Q: The target is an ArsR family transcriptional regulator from a Candidatus Bathyarchaeota archaeon.

Target sequence: MNRLDRISKESDFYLLLTLSRGADTRKRILEALLSEAKNRSQIAKELNLNWRTVNRHLQILAEENMVKRSGFGQRTFYKLTPTGEEVIEISAKK

Starting nanobody, numbered sequentially along the chain: QVQLQESGGGLVQAGGSLRLSCAASGGTFSLALMGWFRQAPGKEREFVAASNQFEGSTYYADSVRGRFTISRDNAKNTVYLEMNSLKPEDTAVYYCAAAVLGTSGPGSPSAYNFWGQGTQVTVSS

The predicted pose of the binder on its target:
């Protein structure tokens, strides 16, 4: 195995690992919302994540109708939709 | 309950091409990760390719990179595998797989929540 092959394999592994972490983060966010609606700061604190990471994943989840944003201004919070609840159920059945 | 239906398999000569399709039905939610695995007789199921629409990324096993292309039609919840320059070692049953969130690496069968029944691809010498 030459040097270029080794570098390519290491880069592919890192990329795959990094992308799977994003999906895991979205699962944790959905799980955090099972008990009650929460704002970004509450989610970030509970999951020990920075707010930019939480915000990015919430946007993805909202675009896919798994969470919905409610409230206004500083009172913005997120809650699960029925779709989000179903996705958690499917994911837990592994 | 989500069901995956593969089509497009068959017999082809080495150097030839096939296009596999996999349609997902029965769910009201998007599938983040859709992909393909294959299993030859006497071997373990191996990863071929996957597409994650939430991340906008595609993944390929080294053995098929440059010869196979995965694509998706999200409006139809369908994933395609364009297989070119086929070789006898590509002979296998090809399985479609999908995950609602894709929380494990796309190359791991455990990352996937749903599986199709498989379609046979046979590449003759």
């Amino acid at each position: 195995m030459n040097r270029l092959d080794r570098i390519s394999k290491e880069s592919d592994f890192y990329l795959l690992l990094t992308l799977s972490r994003g999906a895991d983060t979205r699962k944790r966010i959905l799980e955090a919302l099972l008990s009650e609606a929460k704002n970004r700061s509450q989610i970030a604190k509970e999951l020990n994540l920075n707010w930019r990471t939480v915000n990015r994943h919430l946007q993805i989840l909202a675009e896919e109708n798994m969470v919905k944003r409610s409230g206004f201004g500083q009172r913005t919070f997120y809650k699960l939709t029925p779709t989000g609840e179903e996705v958690i159920e499917i994911s837990a059945k592994k | 309950q989500v069901q995956l239906q593969e089509s497009g398999g068959g017999l082809v000569q080495a150097g030839g091409s096939l296009r596999l399709s996999c349609a997902a039905s029965g769910g009201t939610f998007s599938l983040a990760l859709m992909g393909w695995f294959r299993q030859a007789p006497g071997k373990e199921r191996e990863f071929v390719a996957a597409s994650n629409q939430f991340e906008g990324s595609t993944y390929y096993a080294d053995s098929v990179r440059g010869r196979f292309t995965i694509s998706r039609d999200n409006a139809k919840n369908t994933v395609y595998l364009e297989m070119n320059s086929l070789k006898p070692e590509d002979t296998a049953v090809y399985y479609c797989a999908a995950a609602v969130l894709g929380t494990s690496g796309p190359g791991s069968p455990s990352a996937y929540n749903f599986w199709g029944q498989g379609t046979q691809v046979t590449v003759s010498s």

A: The structures and outcomes discussed here are computed predictions, plausible but not confirmed by measurement.

Q: What does F114I, in the nanobody's CDR3 loop, do?

A: The design ranks lower than the starting one. F114 rests against I90 on a target helix, and with isoleucine in its place the nanobody has no reliably predicted pose. Both side chains are hydrophobic, so the size or flat shape of the ring probably matters. The starting design remains the parent sequence, the one on which new mutations are made.

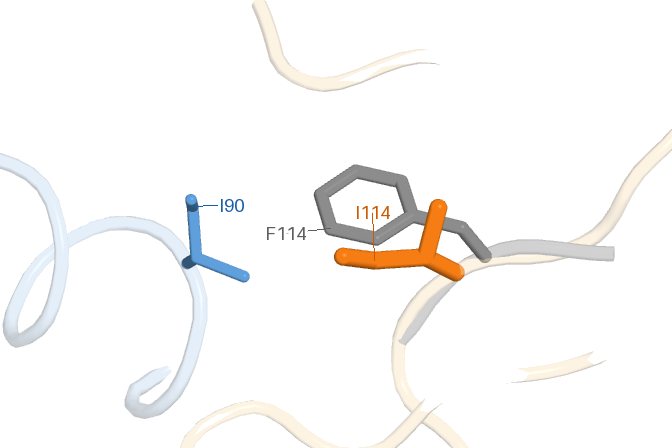
F114I beside target I90, with the old side chain in gray, the new one in orange and the target residue in blue. The close-ups each come from a single predicted structure, whose polar contacts are dashed; the text follows the consensus of the predictions, so the two can differ.

Q: What about V100L, also in CDR3?

A: Predicted affinity falls, and valine stays. V100 sits against target V87 and I90, a hydrophobic patch that suits a small nonpolar side chain. With leucine, the binding arrangement becomes uncertain. It is longer and branches farther from the backbone, so it may fit that space poorly.

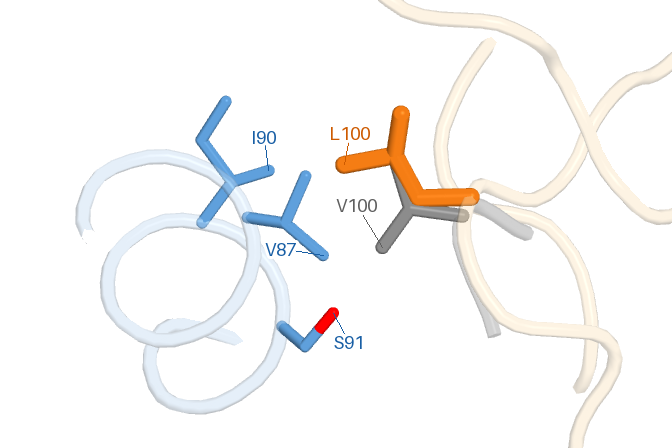
V100L with target V87, I90 and S91.

Q: How does Y59V in CDR2 fare?

A: It ranks about level with the parent sequence and is not kept. The tyrosine touches target L19, while valine touches both L16 and L19. These leucines offer a nonpolar surface, which apparently needs neither the aromatic ring nor its hydroxyl.

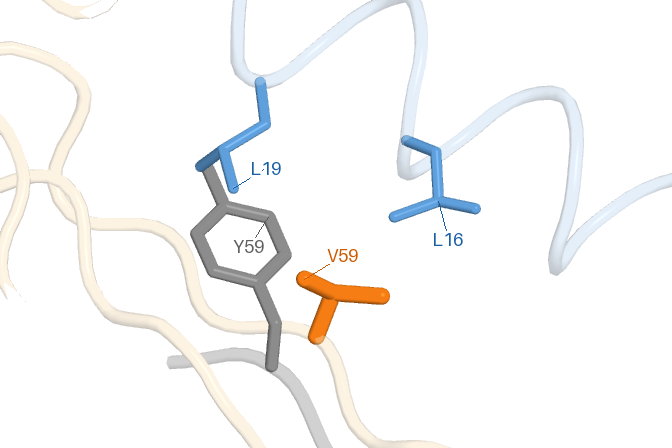
Y59V with target L16 and L19.

Q: What happens with L101K in CDR3?

A: This design is predicted to bind more weakly, so leucine stays. L101 lies against target K27 and V87, whereas the lysine variant has no dependable placement. A likely reason is that it trades a hydrophobic contact for a positive charge next to the target's own lysine.

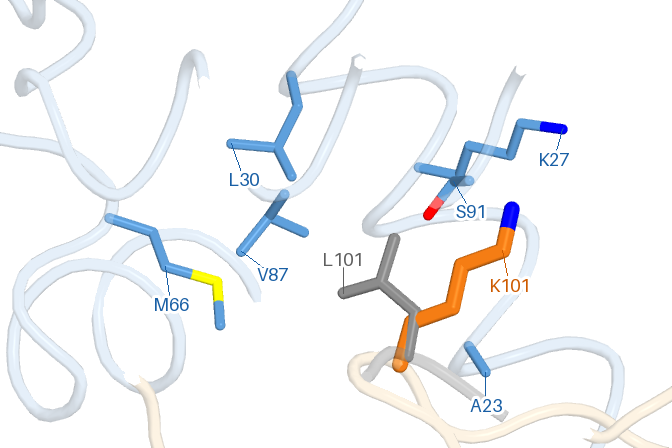
L101K laid onto the parent sequence's pose, with nearby target residues including K27, L30 and V87.

Q: And Y59I, back in CDR2?

A: Predicted affinity rises, and Y59I joins the parent sequence. Where tyrosine meets target L19, isoleucine meets L15 and L16. Elsewhere, nanobody Q53 gains a hydrogen bond to target E64. Isoleucine is branched like valine but has an extra carbon, so it may fill this leucine-lined surface better than either the shorter valine or the broad tyrosine.

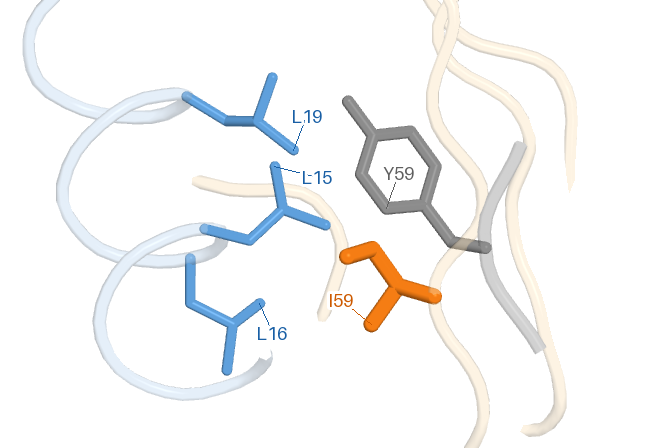
Y59I with target L15, L16 and L19.

Q: What comes of combining F29H in CDR1 with N52A in CDR2?

A: The design ranks far higher, and both mutations are carried forward. In the parent sequence, F29 contacts target T83, E86 and I90, while the new histidine contacts E86, V87 and I90. Nanobody position 52 touches target L19 before and after. Histidine may suit the border between an acidic residue and a hydrophobic patch, and alanine removes a polar amide from beside a leucine, but neither mutation can be credited alone. The gain comes even though nanobody Q53 loses its hydrogen bond to target E64 and nanobody F54 loses contact with target M66.

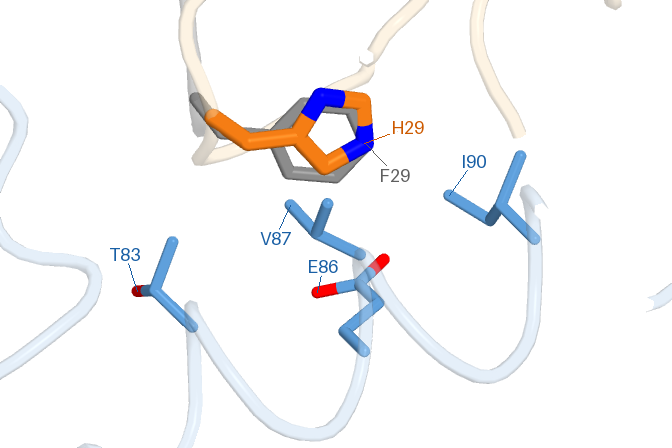
F29H with target T83, E86, V87 and I90.

Q: How about I59L in CDR2 together with V100N in CDR3?

A: Predicted affinity falls sharply, and neither is kept. In the parent sequence, I59 now spans target L15, L16 and L19, and V100 meets target V87, I90 and S91. The double mutant cannot be placed with confidence. Asparagine puts a polar amide on a largely nonpolar patch, and leucine changes the branching at position 59, so either or both could be responsible.

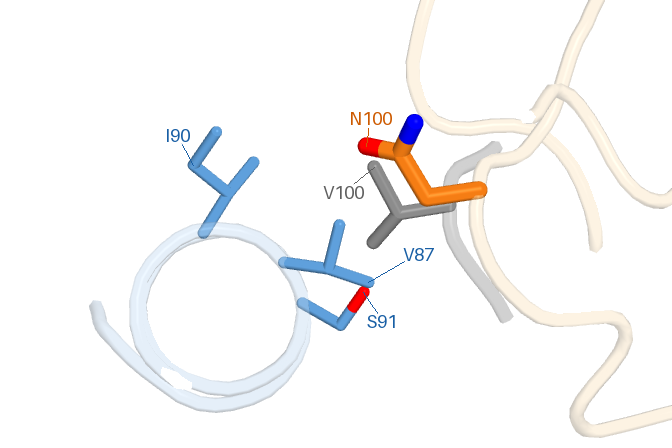
V100N with target V87, I90 and S91.

Q: What if the CDR2 neighbors change together, as F54L and E55L?

A: The pair ranks far lower and is dropped. F54 lies against target R26, I60 and E64, while E55 touches target L19 and forms a salt bridge with R26. With two leucines, no clear binding mode emerges. The design removes both an aromatic face and a negative charge from around that arginine, and their separate costs cannot be told from this pair.

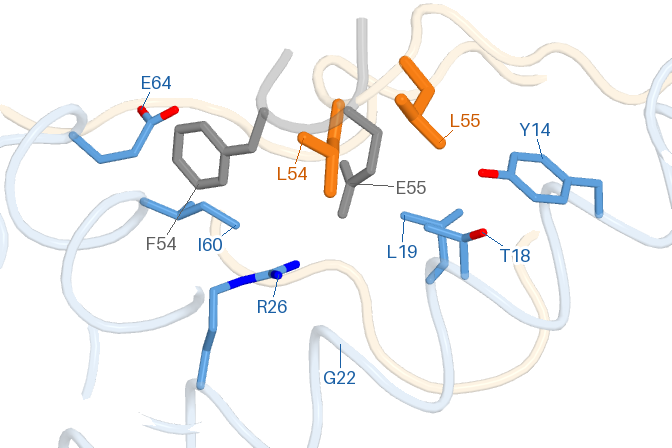
F54L and E55L with target residues including L19, R26, I60 and E64.

Q: What does E55Q do by itself?

A: It is predicted to bind much more weakly, so glutamate stays. Glutamine is nearly the same size but neutral, and cannot form the salt bridge with target R26. The pose becomes uncertain after this small chemical change, which suggests that the charge matters more than simply covering target L19.

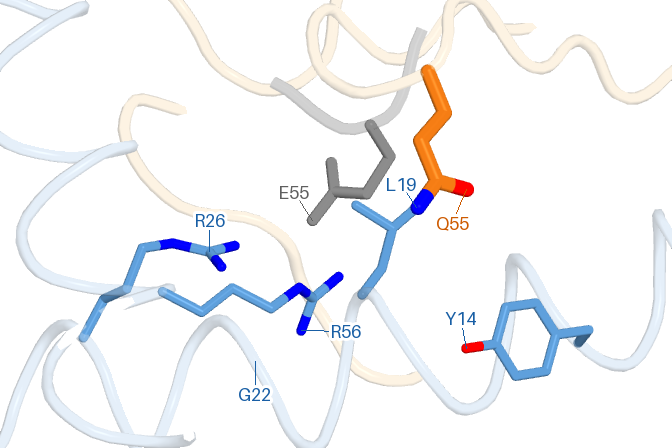
E55Q with target residues including L19, R26 and R56.

Q: What is the effect of T28N in CDR1?

A: The design is predicted to bind more tightly and becomes the parent sequence. T28 makes a hydrogen bond to target E86, whereas asparagine only grazes target T83. The contacts do not explain the gain, though they show that a design can lose a hydrogen bond and still rank higher.

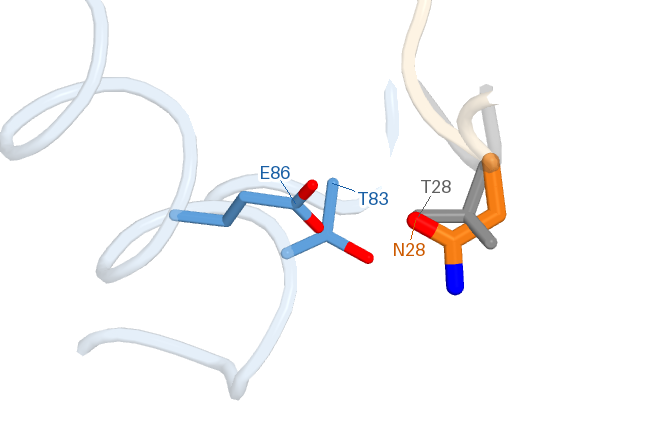
T28N with target T83 and E86.

Q: How does N113E in CDR3 compare?

A: Predicted affinity is about unchanged, and the parent sequence stands. Glutamate keeps the asparagine's contact with target I90 and also reaches K94, while nanobody T103 loses its backbone hydrogen bond to target S20. The two changes may offset each other, or both may be minor.

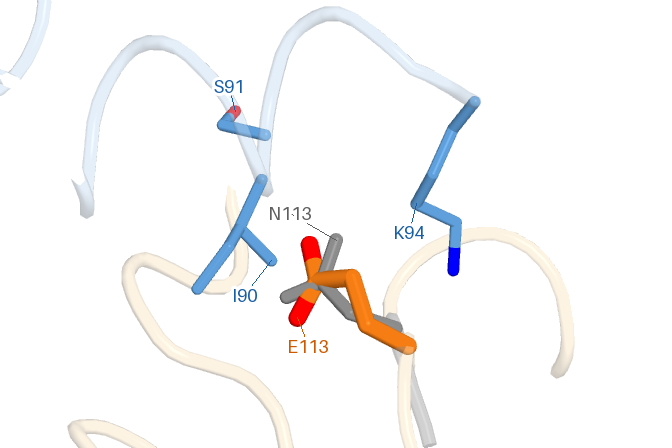
N113E with target I90, S91 and K94.

Q: And Q53L in CDR2?

A: It ranks about the same and is not adopted. In this parent sequence Q53 only brushes target E64, and leucine makes no consistent contact with the target. A side chain so lightly involved probably has little to lose.

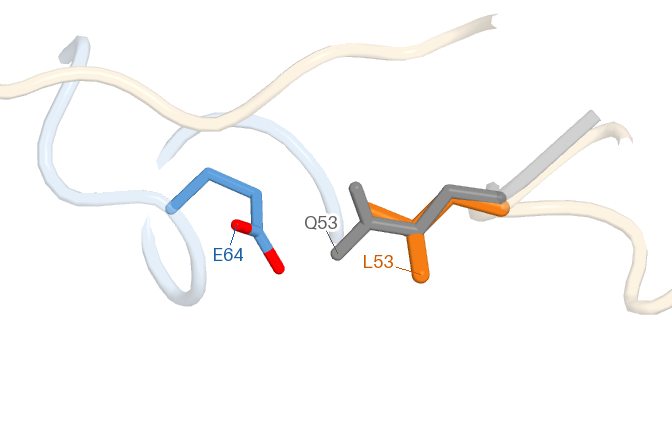
Q53L with target E64.

Q: What do Q53L and N113E do together?

A: The ranking again holds steady, and neither is carried forward. Nanobody position 53 gives up its faint contact with target E64, and position 113 stays against target I90. Combining these individually neutral mutations reveals no cooperation between them.

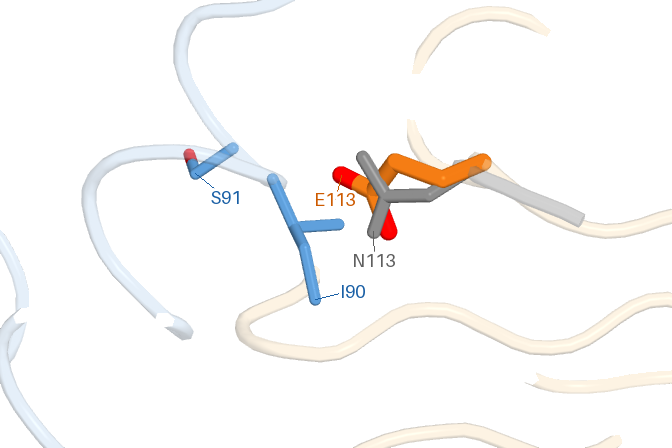
N113E with target I90 and S91.

Q: What about E55M in CDR2?

A: Predicted affinity drops steeply, and the mutation is discarded. Methionine could in principle cover target L19 as glutamate does, but it has no charge to pair with target R26, and the design finds no settled pose. Together with E55Q, this points to the salt bridge as the feature that neither a polar nor a hydrophobic substitute replaces.

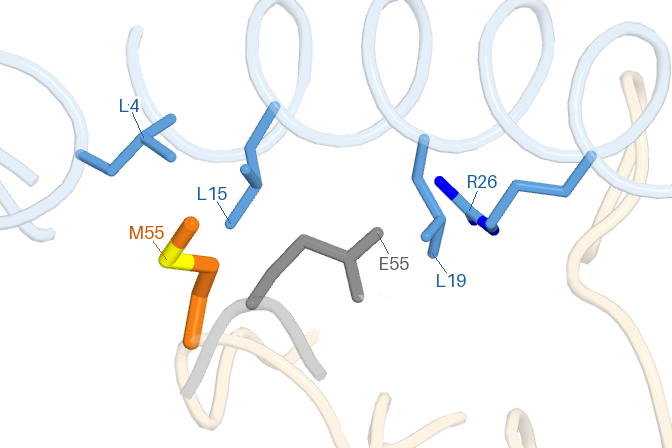
E55M with target L4, L15, L19 and R26.

Q: How does the CDR3 pair S108D and N113E fare?

A: This design ties roughly with the parent sequence, which is retained. Nanobody position 108 has no lasting target contact as serine or aspartate. At position 113, glutamate keeps the contact with target I90 and adds a salt bridge to K94. That bridge brings no evident benefit, perhaps because water competes well for charges at the edge of an interface.

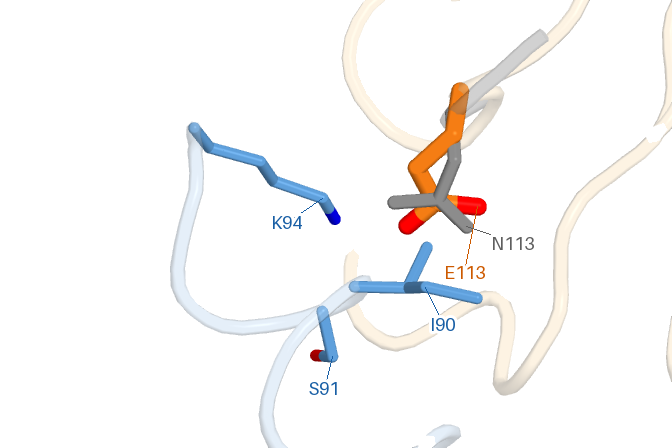
N113E alongside target I90, S91 and K94.

Q: What happens with F54R in CDR2 plus N113Y in CDR3?

A: The design is predicted to bind far more weakly, and both mutations are left behind. F54 normally fits against target R26, I60 and E64, and N113 against target I90, but the variant's position on the target is unresolved. The new arginine could be repelled by target R26, and tyrosine may be too bulky beside I90. Neither effect is isolated here.

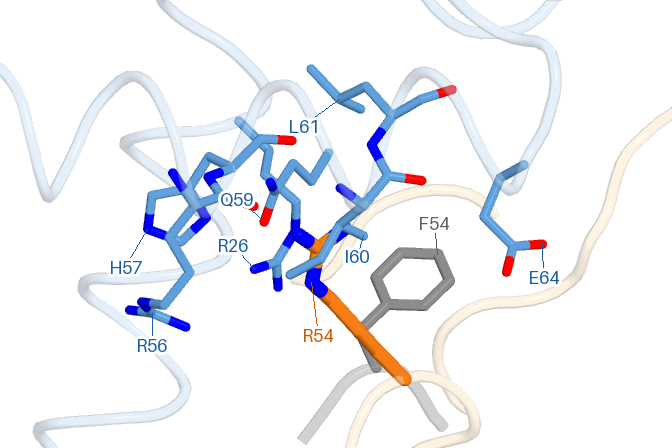
F54R laid onto the parent sequence's pose, with target residues including R26, I60 and E64.

Q: What does T103Y in CDR3 do?

A: It ranks far lower, so threonine stays. T103 nestles against target A23 and K27 and makes a backbone hydrogen bond to target S20. Tyrosine keeps only the A23 contact. A small side chain probably lets the loop lie close along the helix, where a large ring would hold it away.

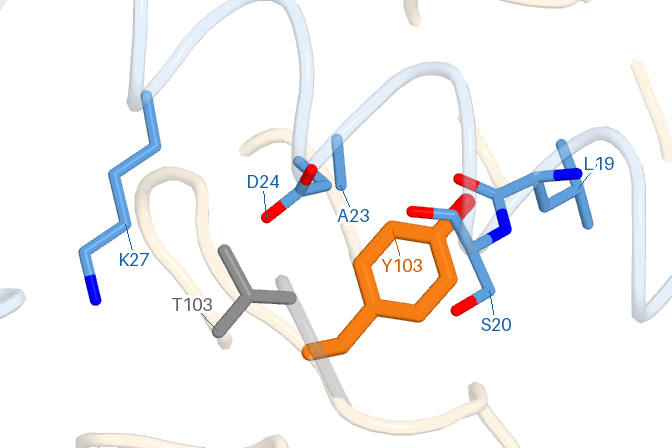
T103Y with target residues including S20, A23 and K27.

Q: And S108D on its own?

A: Predicted affinity hardly moves, and the parent sequence is unchanged. Neither serine nor aspartate engages the target steadily from this CDR3 position, so the added charge has no apparent partner. Nanobody L101 loses its contact with target L30, at no clear cost.

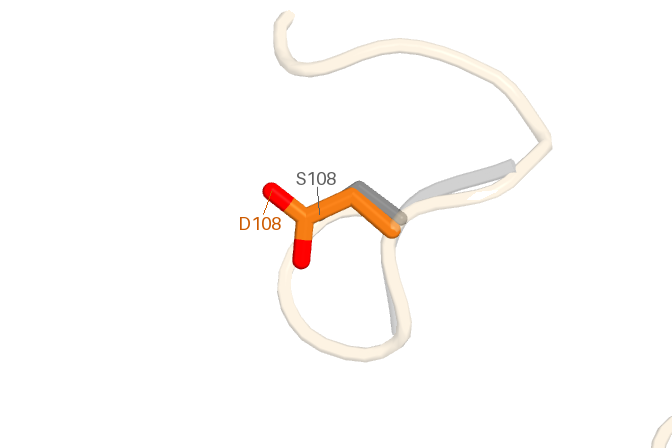
S108D, with no target residue close enough to be drawn.

Q: What about N28G in CDR1 with N113T in CDR3?

A: The design ranks far below the parent sequence and is not kept. N28 only skims target T83, and N113 rests on target I90, yet changing both leaves no trustworthy pose. These modest contacts do not account for so large a fall. Glycine may loosen CDR1, or the branched threonine may reshape CDR3, but the pair cannot distinguish these possibilities.

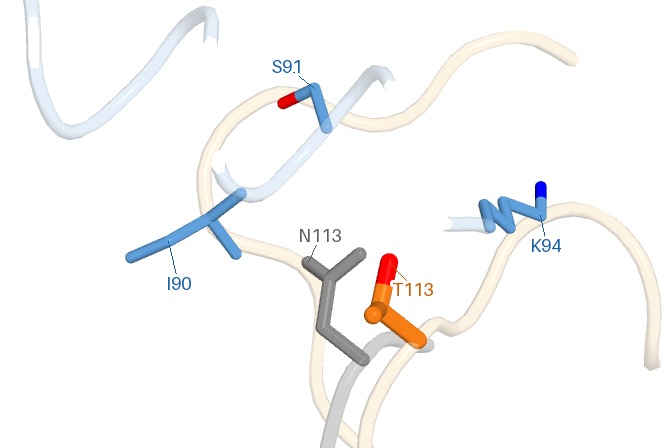
N113T with target I90, S91 and K94.

Q: Which design is the best overall?

A: It is the one carrying T28N, F29H, N52A and Y59I. It ranks far higher than the starting nanobody, and its interface is predicted with confidence.

Final sequence: QVQLQESGGGLVQAGGSLRLSCAASGGNHSLALMGWFRQAPGKEREFVAASAQFEGSTIYADSVRGRFTISRDNAKNTVYLEMNSLKPEDTAVYYCAAAVLGTSGPGSPSAYNFWGQGTQVTVSS

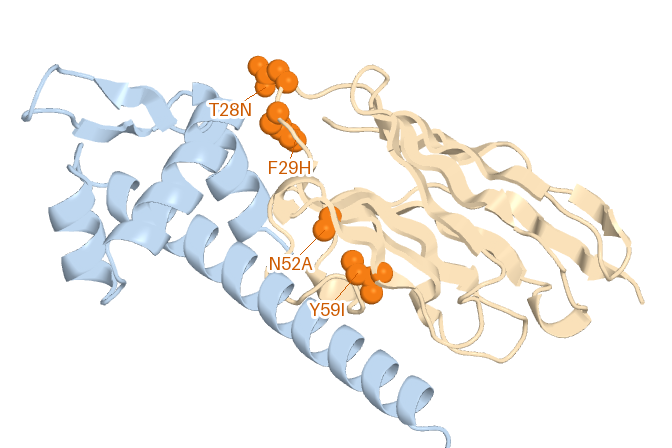
The whole final complex, with the target in pale blue, the nanobody in pale orange and the side chains that differ from the start as orange spheres.

Q: What does this target want from a binder?

A: The predictions favor closely fitted hydrophobic side chains along the target's helices, together with a negative charge beside target R26. Nanobody E55 supplies that charge, and every design that removes it ranks far lower. Its neighbor F54 lays an aromatic ring against target R26, I60 and E64 and looks worth keeping, although it is only ever changed alongside another residue.

On the target's L15, L16 and L19 surface, isoleucine is favored over tyrosine or valine at nanobody position 59, with nanobody A52, S57 and P106 also making contact. Around target V87 and I90, the predictions favor compact V100 and aromatic F114 in the nanobody, joined by H29, whose benefit is seen only together with A52. Near target A23 and K27, they favor a small residue like T103 and a nonpolar one like L101. Asparagine is preferred to threonine at nanobody position 28, for no reason visible in the contacts. Nanobody S30 hydrogen bonds to target E64, and framework R65 pairs with target D12 despite the like charge of nanobody D62 nearby, but no mutation tests these.

The predictions argue against neutralizing nanobody E55, putting a positive charge at 101, enlarging 100 or 103, or trading the ring at 114 for a branched chain. They show little to gain from leucine at 53 or acidic residues at 108 and 113, even when a new salt bridge forms.